Our target is an archaeal PadR family transcriptional regulator.

Target sequence: MASGKPMNRLRRKTTTECLWPYILSLMKEEPIYAYEIRDMVEKRFGFKVGQVTAYMVLYKLEKEGYVETEWRQVNNRQRKYYKITPPGNRAFKDAKEYLKEASESL

Starting minibinder: DDDFFNDEEEKALNKILKEGKKIRKHFKNEAELFAHIRALVSSIFRQESDADDDDEEDEDLAEMLFDILYDDDDAAEEEEKEQ

A model of the two together, with the target as the first chain:
Amino acid sequence: MASGKPMNRLRRKTTTECLWPYILSLMKEEPIYAYEIRDMVEKRFGFKVGQVTAYMVLYKLEKEGYVETEWRQVNNRQRKYYKITPPGNRAFKDAKEYLKEASESL
Amino acid sequence: DDDFFNDEEEKALNKILKEGKKIRKHFKNEAELFAHIRALVSSIFRQESDADDDDEEDEDLAEMLFDILYDDDDAAEEEEKEQ
Repeated sequence: MASGKPMNRLRRKTTTECLWPYILSLMKEEPIYAYEIRDMVEKRFGFKVGQVTAYMVLYKLEKEGYVETEWRQVNNRQRKYYKITPPGNRAFKDAKEYLKEASESL
Repeated sequence: DDDFFNDEEEKALNKILKEGKKIRKHFKNEAELFAHIRALVSSIFRQESDADDDDEEDEDLAEMLFDILYDDDDAAEEEEKEQ
């Protein structure tokens, strides 16, 4: 059944294809371990994310300067944690305001 | 889109990751595995990208893919310890 195409596209464009604000929101309290992002997103926001998608968005956020890495030793293995930067926090707040304004103008 | 999501780039990276998962047990030297992944990135992205002389970007993408493989191995090891 092909019903719901416009709504399905809207969901995709505002979730998986616009993942970066959701990932930044997960970092508000503490740095996060990239491997856990998919589970955290599904639990908090209710949508599924591919493994490559999550890491790719993190990579691009780091290149933009919105996040930075923090290495931790866990069980004799290095783990790369990501923490939000001041520019990242500012971008996150701007994204929230933009989405709020867009929704209210409808 | 062109900032934080690229459908063709994601598809290419998924293809390389799938290959990496198949072959990773054949490499005991992480440097050799990384070099192989980097070669795959260069091969595919050089043919599918407009900017085919940016070796730093290829290295960053390979590092990302290697991080995924490393983290998968870490998670699998933890599951074995819990049994």

The structures and binding effects here are all computed, and only experiments could confirm them.

We begin with N14Y/K21L/D60I/D67Y. In the binder's first helix, N14 rests on target V52 and K21 hydrogen-bonds to Q51; in its third, D60 and D67 form salt bridges with target K63 and K80. Computed binding goes down sharply, and the mutant cannot be placed reliably. Giving up so much polar pairing may be responsible, but we cannot single out one replacement.

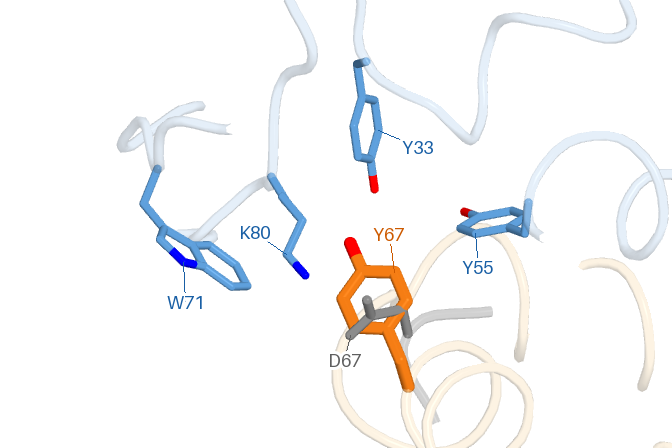
D67Y near target Y33, Y55, W71 and K80, with the old side chain gray, the new one orange and the target blue. These views use one predicted model apiece and draw its polar contacts as dashes; some don't hold up in repeat predictions, and the text doesn't count them.

Back on the starting design, take L13I, at a first-helix leucine lying against target V52. Computed binding goes down. Isoleucine still reaches V52, but binder E10 loses its hydrogen bond to target T53. Perhaps branching next to the backbone changes how the helix sits.

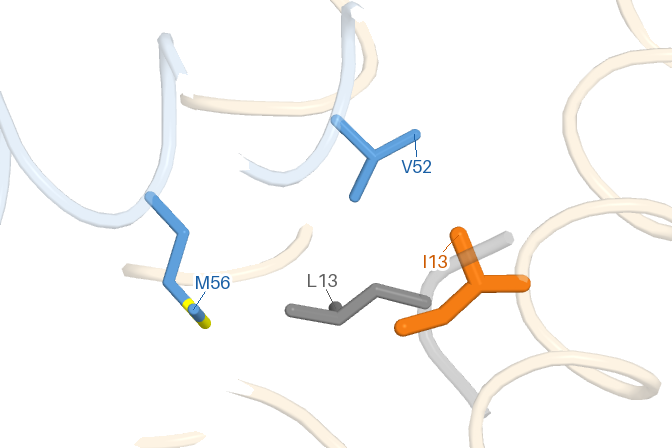
L13I beside target V52 and M56.

Now consider F5Y/L13F/E57A/Y70Q. Binder F5, in the N-terminal loop, touches target E17, L13 touches V52, and E57 grazes Y59. Binder Y70 lies on target R77 and hydrogen-bonds to the Q78 backbone. This mutant sends computed binding far down. The new aromatics add contacts with target T53 and M56, but A57 and Q70 hold nothing steadily, and binder D74 loses its salt bridge to R79. The third helix's weakened grip may outweigh the gains.

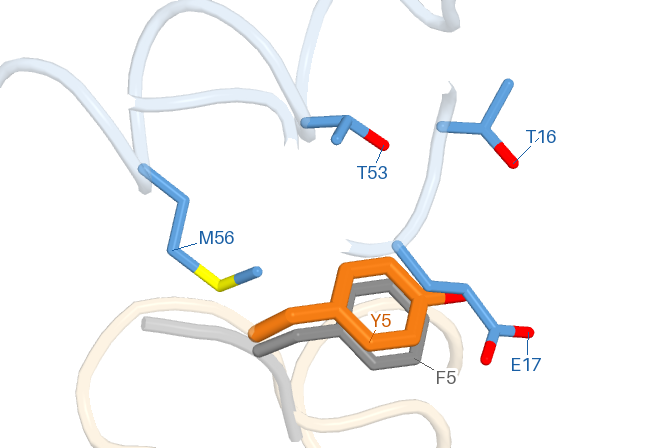
F5Y with target T16, E17, T53 and M56.

E78R reverses a charge late in the third helix, where the glutamate hydrogen-bonds to target N75 and pairs with R79. Computed binding holds level, so the starting design remains the incumbent. The arginine now sits near a like charge on target R79, which suggests the original pairing contributes little.

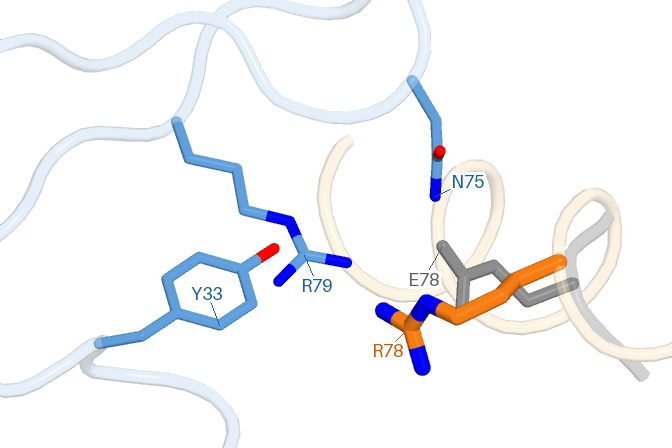
E78R near target Y33, N75 and R79.

Next comes F4Q/D67Q/D74I/E79K. The binder's loop residue F4 lies against target W20, K60, L61 and E64. Binder D67 pairs with target K80, D74 pairs with R79 and touches R77, and E79 has no lasting partner. Computed binding goes up, and this mutant becomes the incumbent. Binder Q4 occupies a different spot, against target E17 and V57, hydrogen-bonding to the backbone of C18 and L19. Binder Q67 leans on K80, I74 leans on R77 and R79, and K79 stays free. An amide suits exposed backbone, and long basic side chains offer carbon to pack against. Either could help, but the credit belongs to the set.

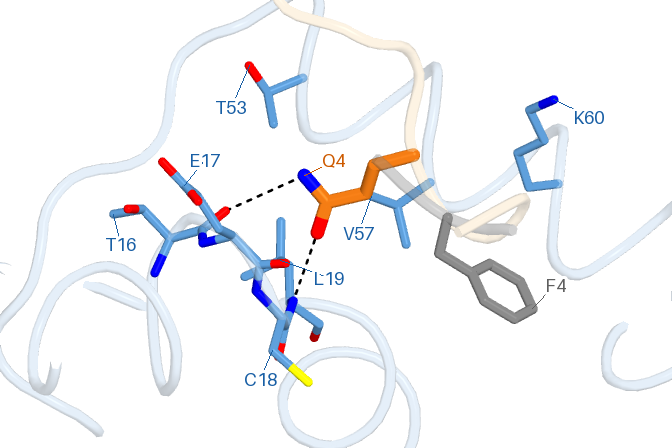
F4Q among target T16, E17, C18, L19, T53, V57 and K60.

On that background, E78P replaces the glutamate that reaches target N75 and R79. Down goes computed binding, and by a lot. Proline makes no lasting contact, and far away, binder E10 and L13 leave target M56 while L17 leaves V52. Since arginine was tolerated here, the likely trouble is proline distorting the helix and shifting the binder.

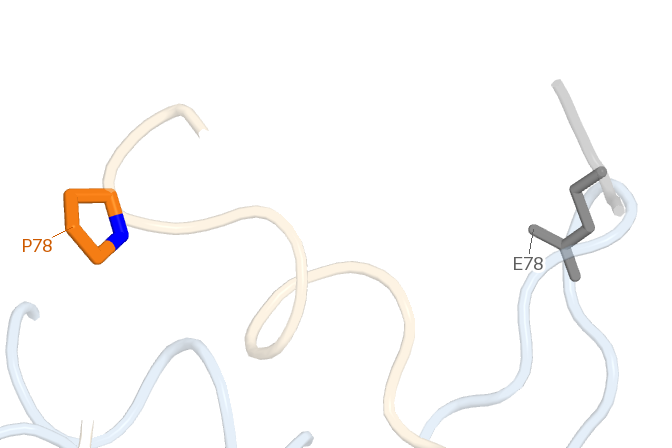
E78P, with the old binder laid onto the new pose and no target residue near enough to draw.

In D2Q/K21I/M64L/Y70E, binder D2 starts out brushing target K60, and K21 bonded to Q51. In the third helix, M64 covers target Y55 and M56, and Y70 holds R77 and Q78. Computed binding goes down. Binder Q2 gains a backbone hydrogen bond to K60 and L64 adds Y59, but I21 disengages, E70 hardly reaches R77, and the first helix loses packing on V52 and M56. Those losses plausibly dominate.

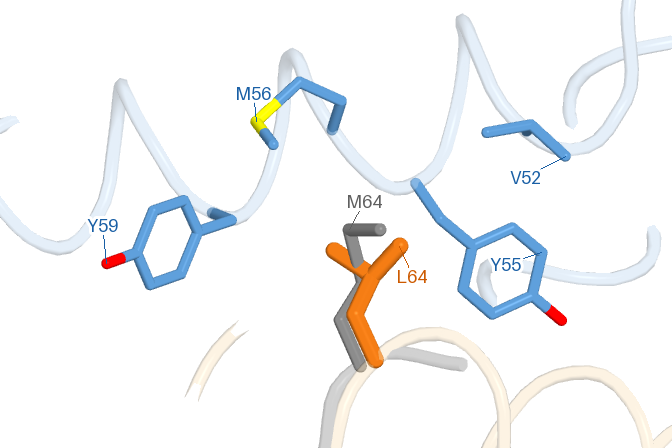
M64L against target V52, Y55, M56 and Y59.

What about D2E/E10I/Q67L/I74R? Binder D2 skims target K60, E10 rests on M56, Q67 on K80, and I74 on R77 and R79. The mutant's computed binding goes down. Binder E2 makes a backbone bond to K60, I10 keeps M56, and L67 adds Y55. However, R74 brings positive charge close to target R77, and binder D72 and E78 lose hydrogen bonds to Y35 and N75. Repulsion is a reasonable suspect, though untested alone.

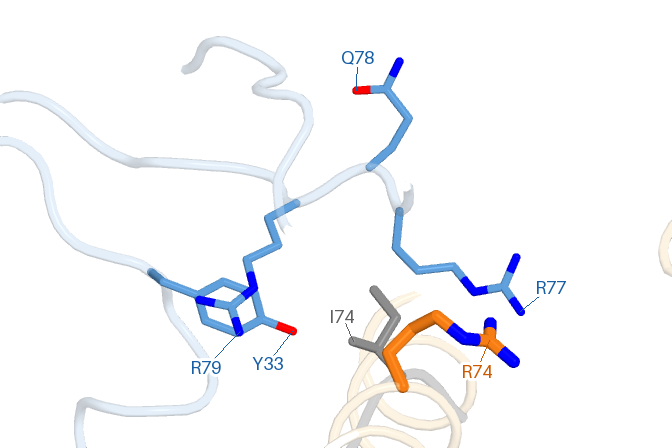
I74R facing target Y33, R77, Q78 and R79.

D2T changes only the loop aspartate that skims target K60. Computed binding barely moves, and we keep the incumbent. Threonine touches K60 just as lightly, so this side chain seems to matter little.

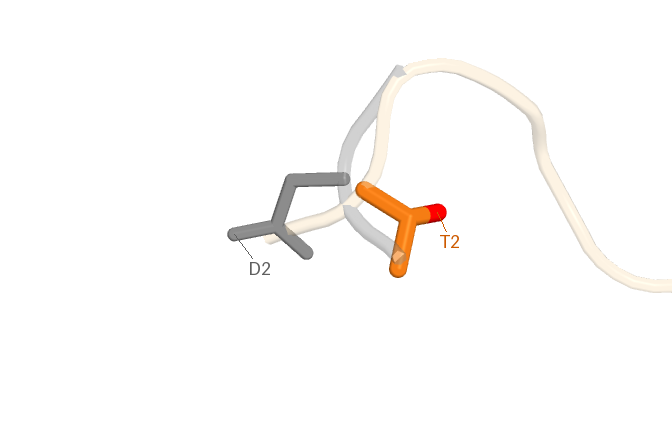
D2T, with no target residue near enough to draw.

With E10K we flip the charge of a first-helix residue resting on target M56. Computed binding is essentially unchanged, and the glutamate stays. Lysine packs on M56 too, probably because that contact needs only the side chain's carbon stem.

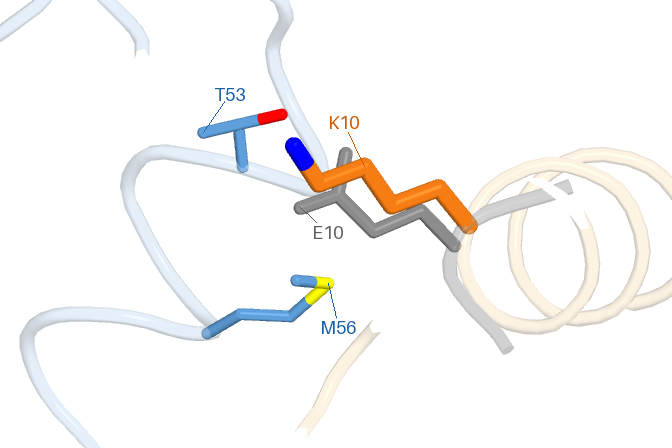
E10K beside target T53 and M56.

Turn to L13T/N14Q/E57Q/D71N. Binder L13 now lies on target M56, N14 lies on V52, and E57 grazes Y59. In the third helix, D71 hydrogen-bonds to target Y33 and Y55 and packs against Y33 and Y35. Here computed binding goes down. Binder N71 preserves those contacts, but T13 and Q14 scarcely reach V52, Q57 drifts free, and binder E10, L17 and K21 lose contacts too. That points toward a loosened first helix.

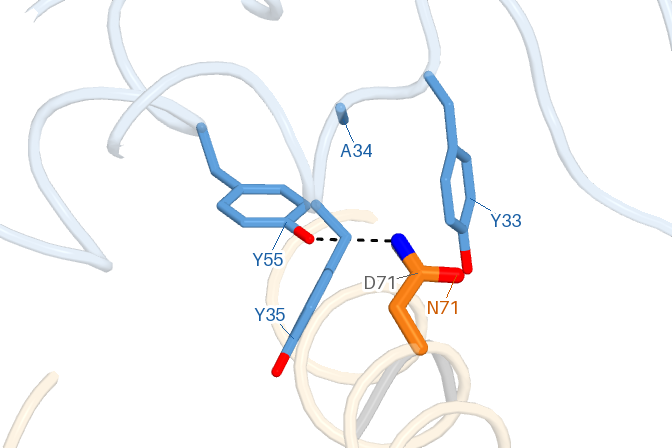
D71N among target Y33, A34, Y35 and Y55.

F5P alters the loop phenylalanine, which in the incumbent lies across target M56, Y59 and K60. Computed binding goes up, giving us a new incumbent. Proline settles on target T53 and M56, while binder D3 gains K60, Q4 gains T53 and M64 gains Y59, although the first helix gives up some packing. Proline restricts the backbone, and may hold this loop in a shape that fits.

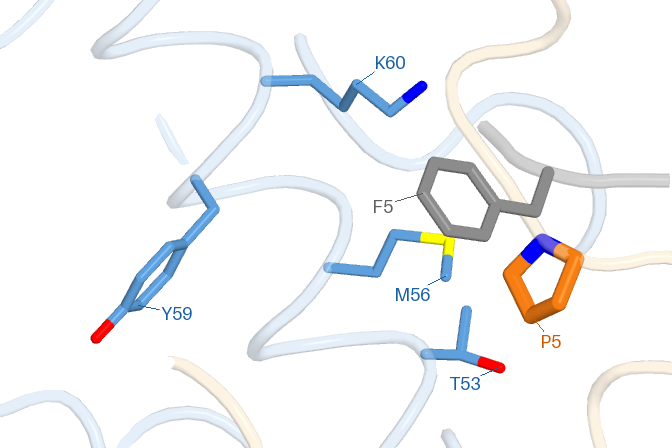
F5P with target T53, M56, Y59 and K60.

From there we try P5Q/D72N/A75H/E77D. Binder P5 sits on target T53 and M56; along the third helix, D72 bonds to target Q51, A75 touches Y35, and E77 pairs with R77. Computed binding goes down steeply. Binder N72 and D77 keep their partners, and H75 adds a hydrogen bond to Y33. But Q5 lets go, Q4 loses target T16 and E17, and binder D3 moves from K60 toward the like-charged E17. A disrupted loop seems the likeliest cause.

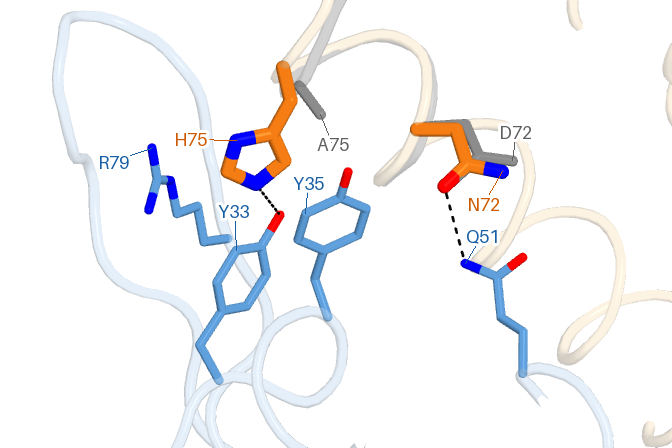
A75H and D72N near target Y33, Y35, Q51 and R79.

E78Q neutralizes the binder glutamate paired with target N75 and R79. We see no real change in computed binding, and the incumbent stands. Glutamine only brushes those residues, again suggesting a dispensable salt bridge.

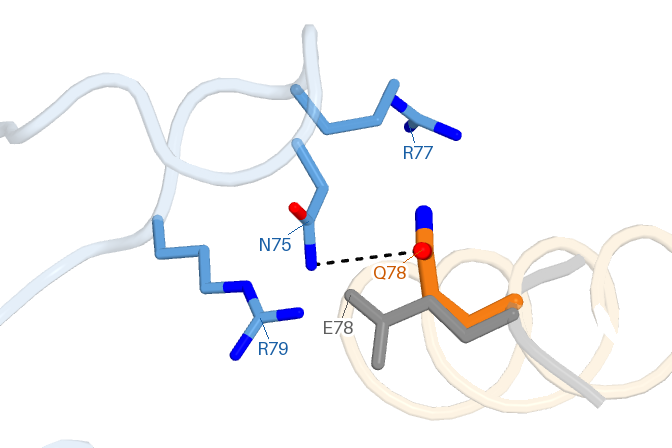
E78Q near target N75, R77 and R79.

M64I replaces the third-helix methionine covering target Y55, M56 and Y59. Computed binding stays about where it was, so methionine is retained. Isoleucine covers the same patch, which apparently accepts either hydrophobic shape; extra contacts from binder D60, Q67 and Y70 bring no clear gain.

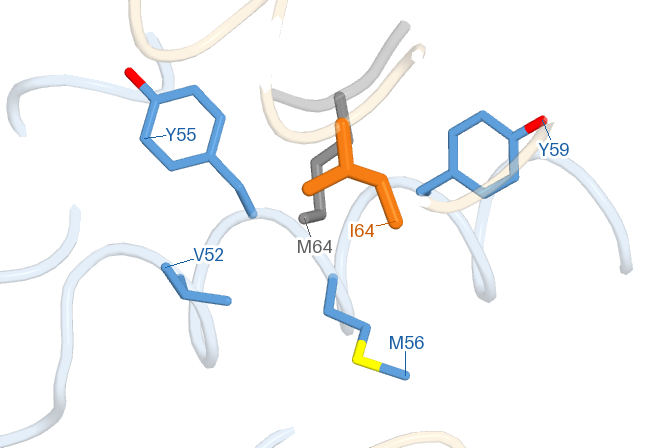
M64I against target V52, Y55, M56 and Y59.

Now take Q4L/E10R/N14S/D71S. Binder Q4 hydrogen-bonds to the backbone of target T16 and L19, E10 bonds to T53, N14 brushes V52, and D71 bonds to Y33 and Y55. For this mutant computed binding goes down heavily, and no dependable placement emerges. Leucine cannot make glutamine's side-chain bonds, and serine may be too short for the tyrosines, but we cannot separate the effects.

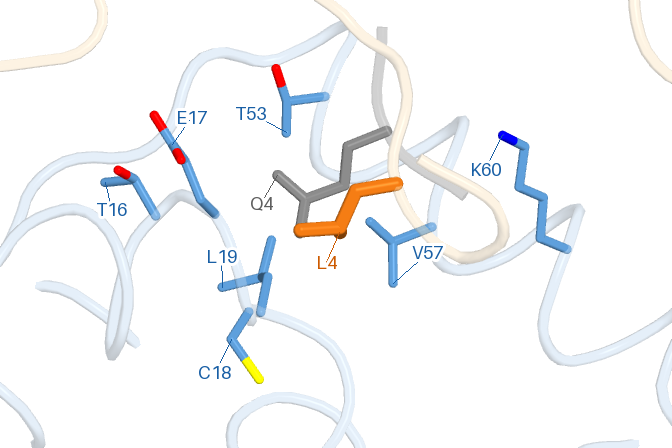
Q4L with target T16, E17, C18, L19, T53, V57 and K60.

The best design overall carries F4Q/F5P/D67Q/D74I/E79K. Its computed binding is far above that of the starting design, and its interface is predicted with confidence.

Final sequence: DDDQPNDEEEKALNKILKEGKKIRKHFKNEAELFAHIRALVSSIFRQESDADDDDEEDEDLAEMLFQILYDDDIAAEEKEKEQ

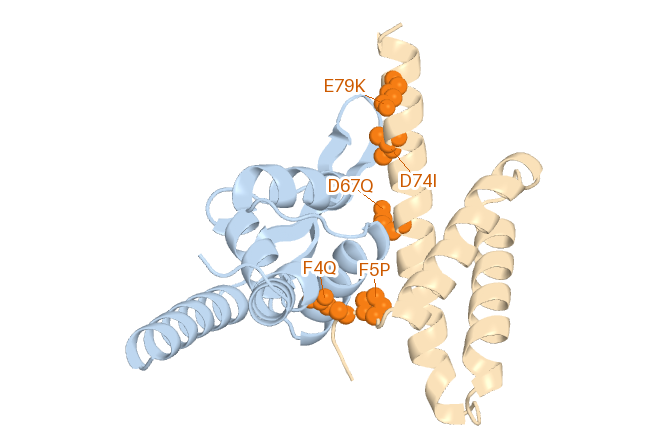
The final complex, with the target pale blue, the binder pale orange and the changed side chains as orange spheres.

So what does this target want? In the binder's N-terminal loop, the predictions favor glutamine at 4, bonding to target backbone at T16 and L19, and proline at 5, resting on T53 and M56. Only the proline's benefit was shown on its own. In the first helix, they favor leucine at 13 against target V52.

In the third helix, the favored design puts methionine, or equally isoleucine, at 64 and isoleucine at 68 over the target's V52 to Y59 stretch. It keeps tyrosine at 70 beside target Q78, a hydrogen-bonding side chain at 71 for Y33 and Y55, and uncharged residues at 67 and 74 against K80, R77 and R79. Binder positions 2, 10 and 78 tolerated the polar replacements tried singly.

The predictions argue against proline at 78 and isoleucine at 13. More tentatively, since these came in groups, they discourage arginine at 74, giving up the tyrosine at 70, and stripping several polar contacts at once.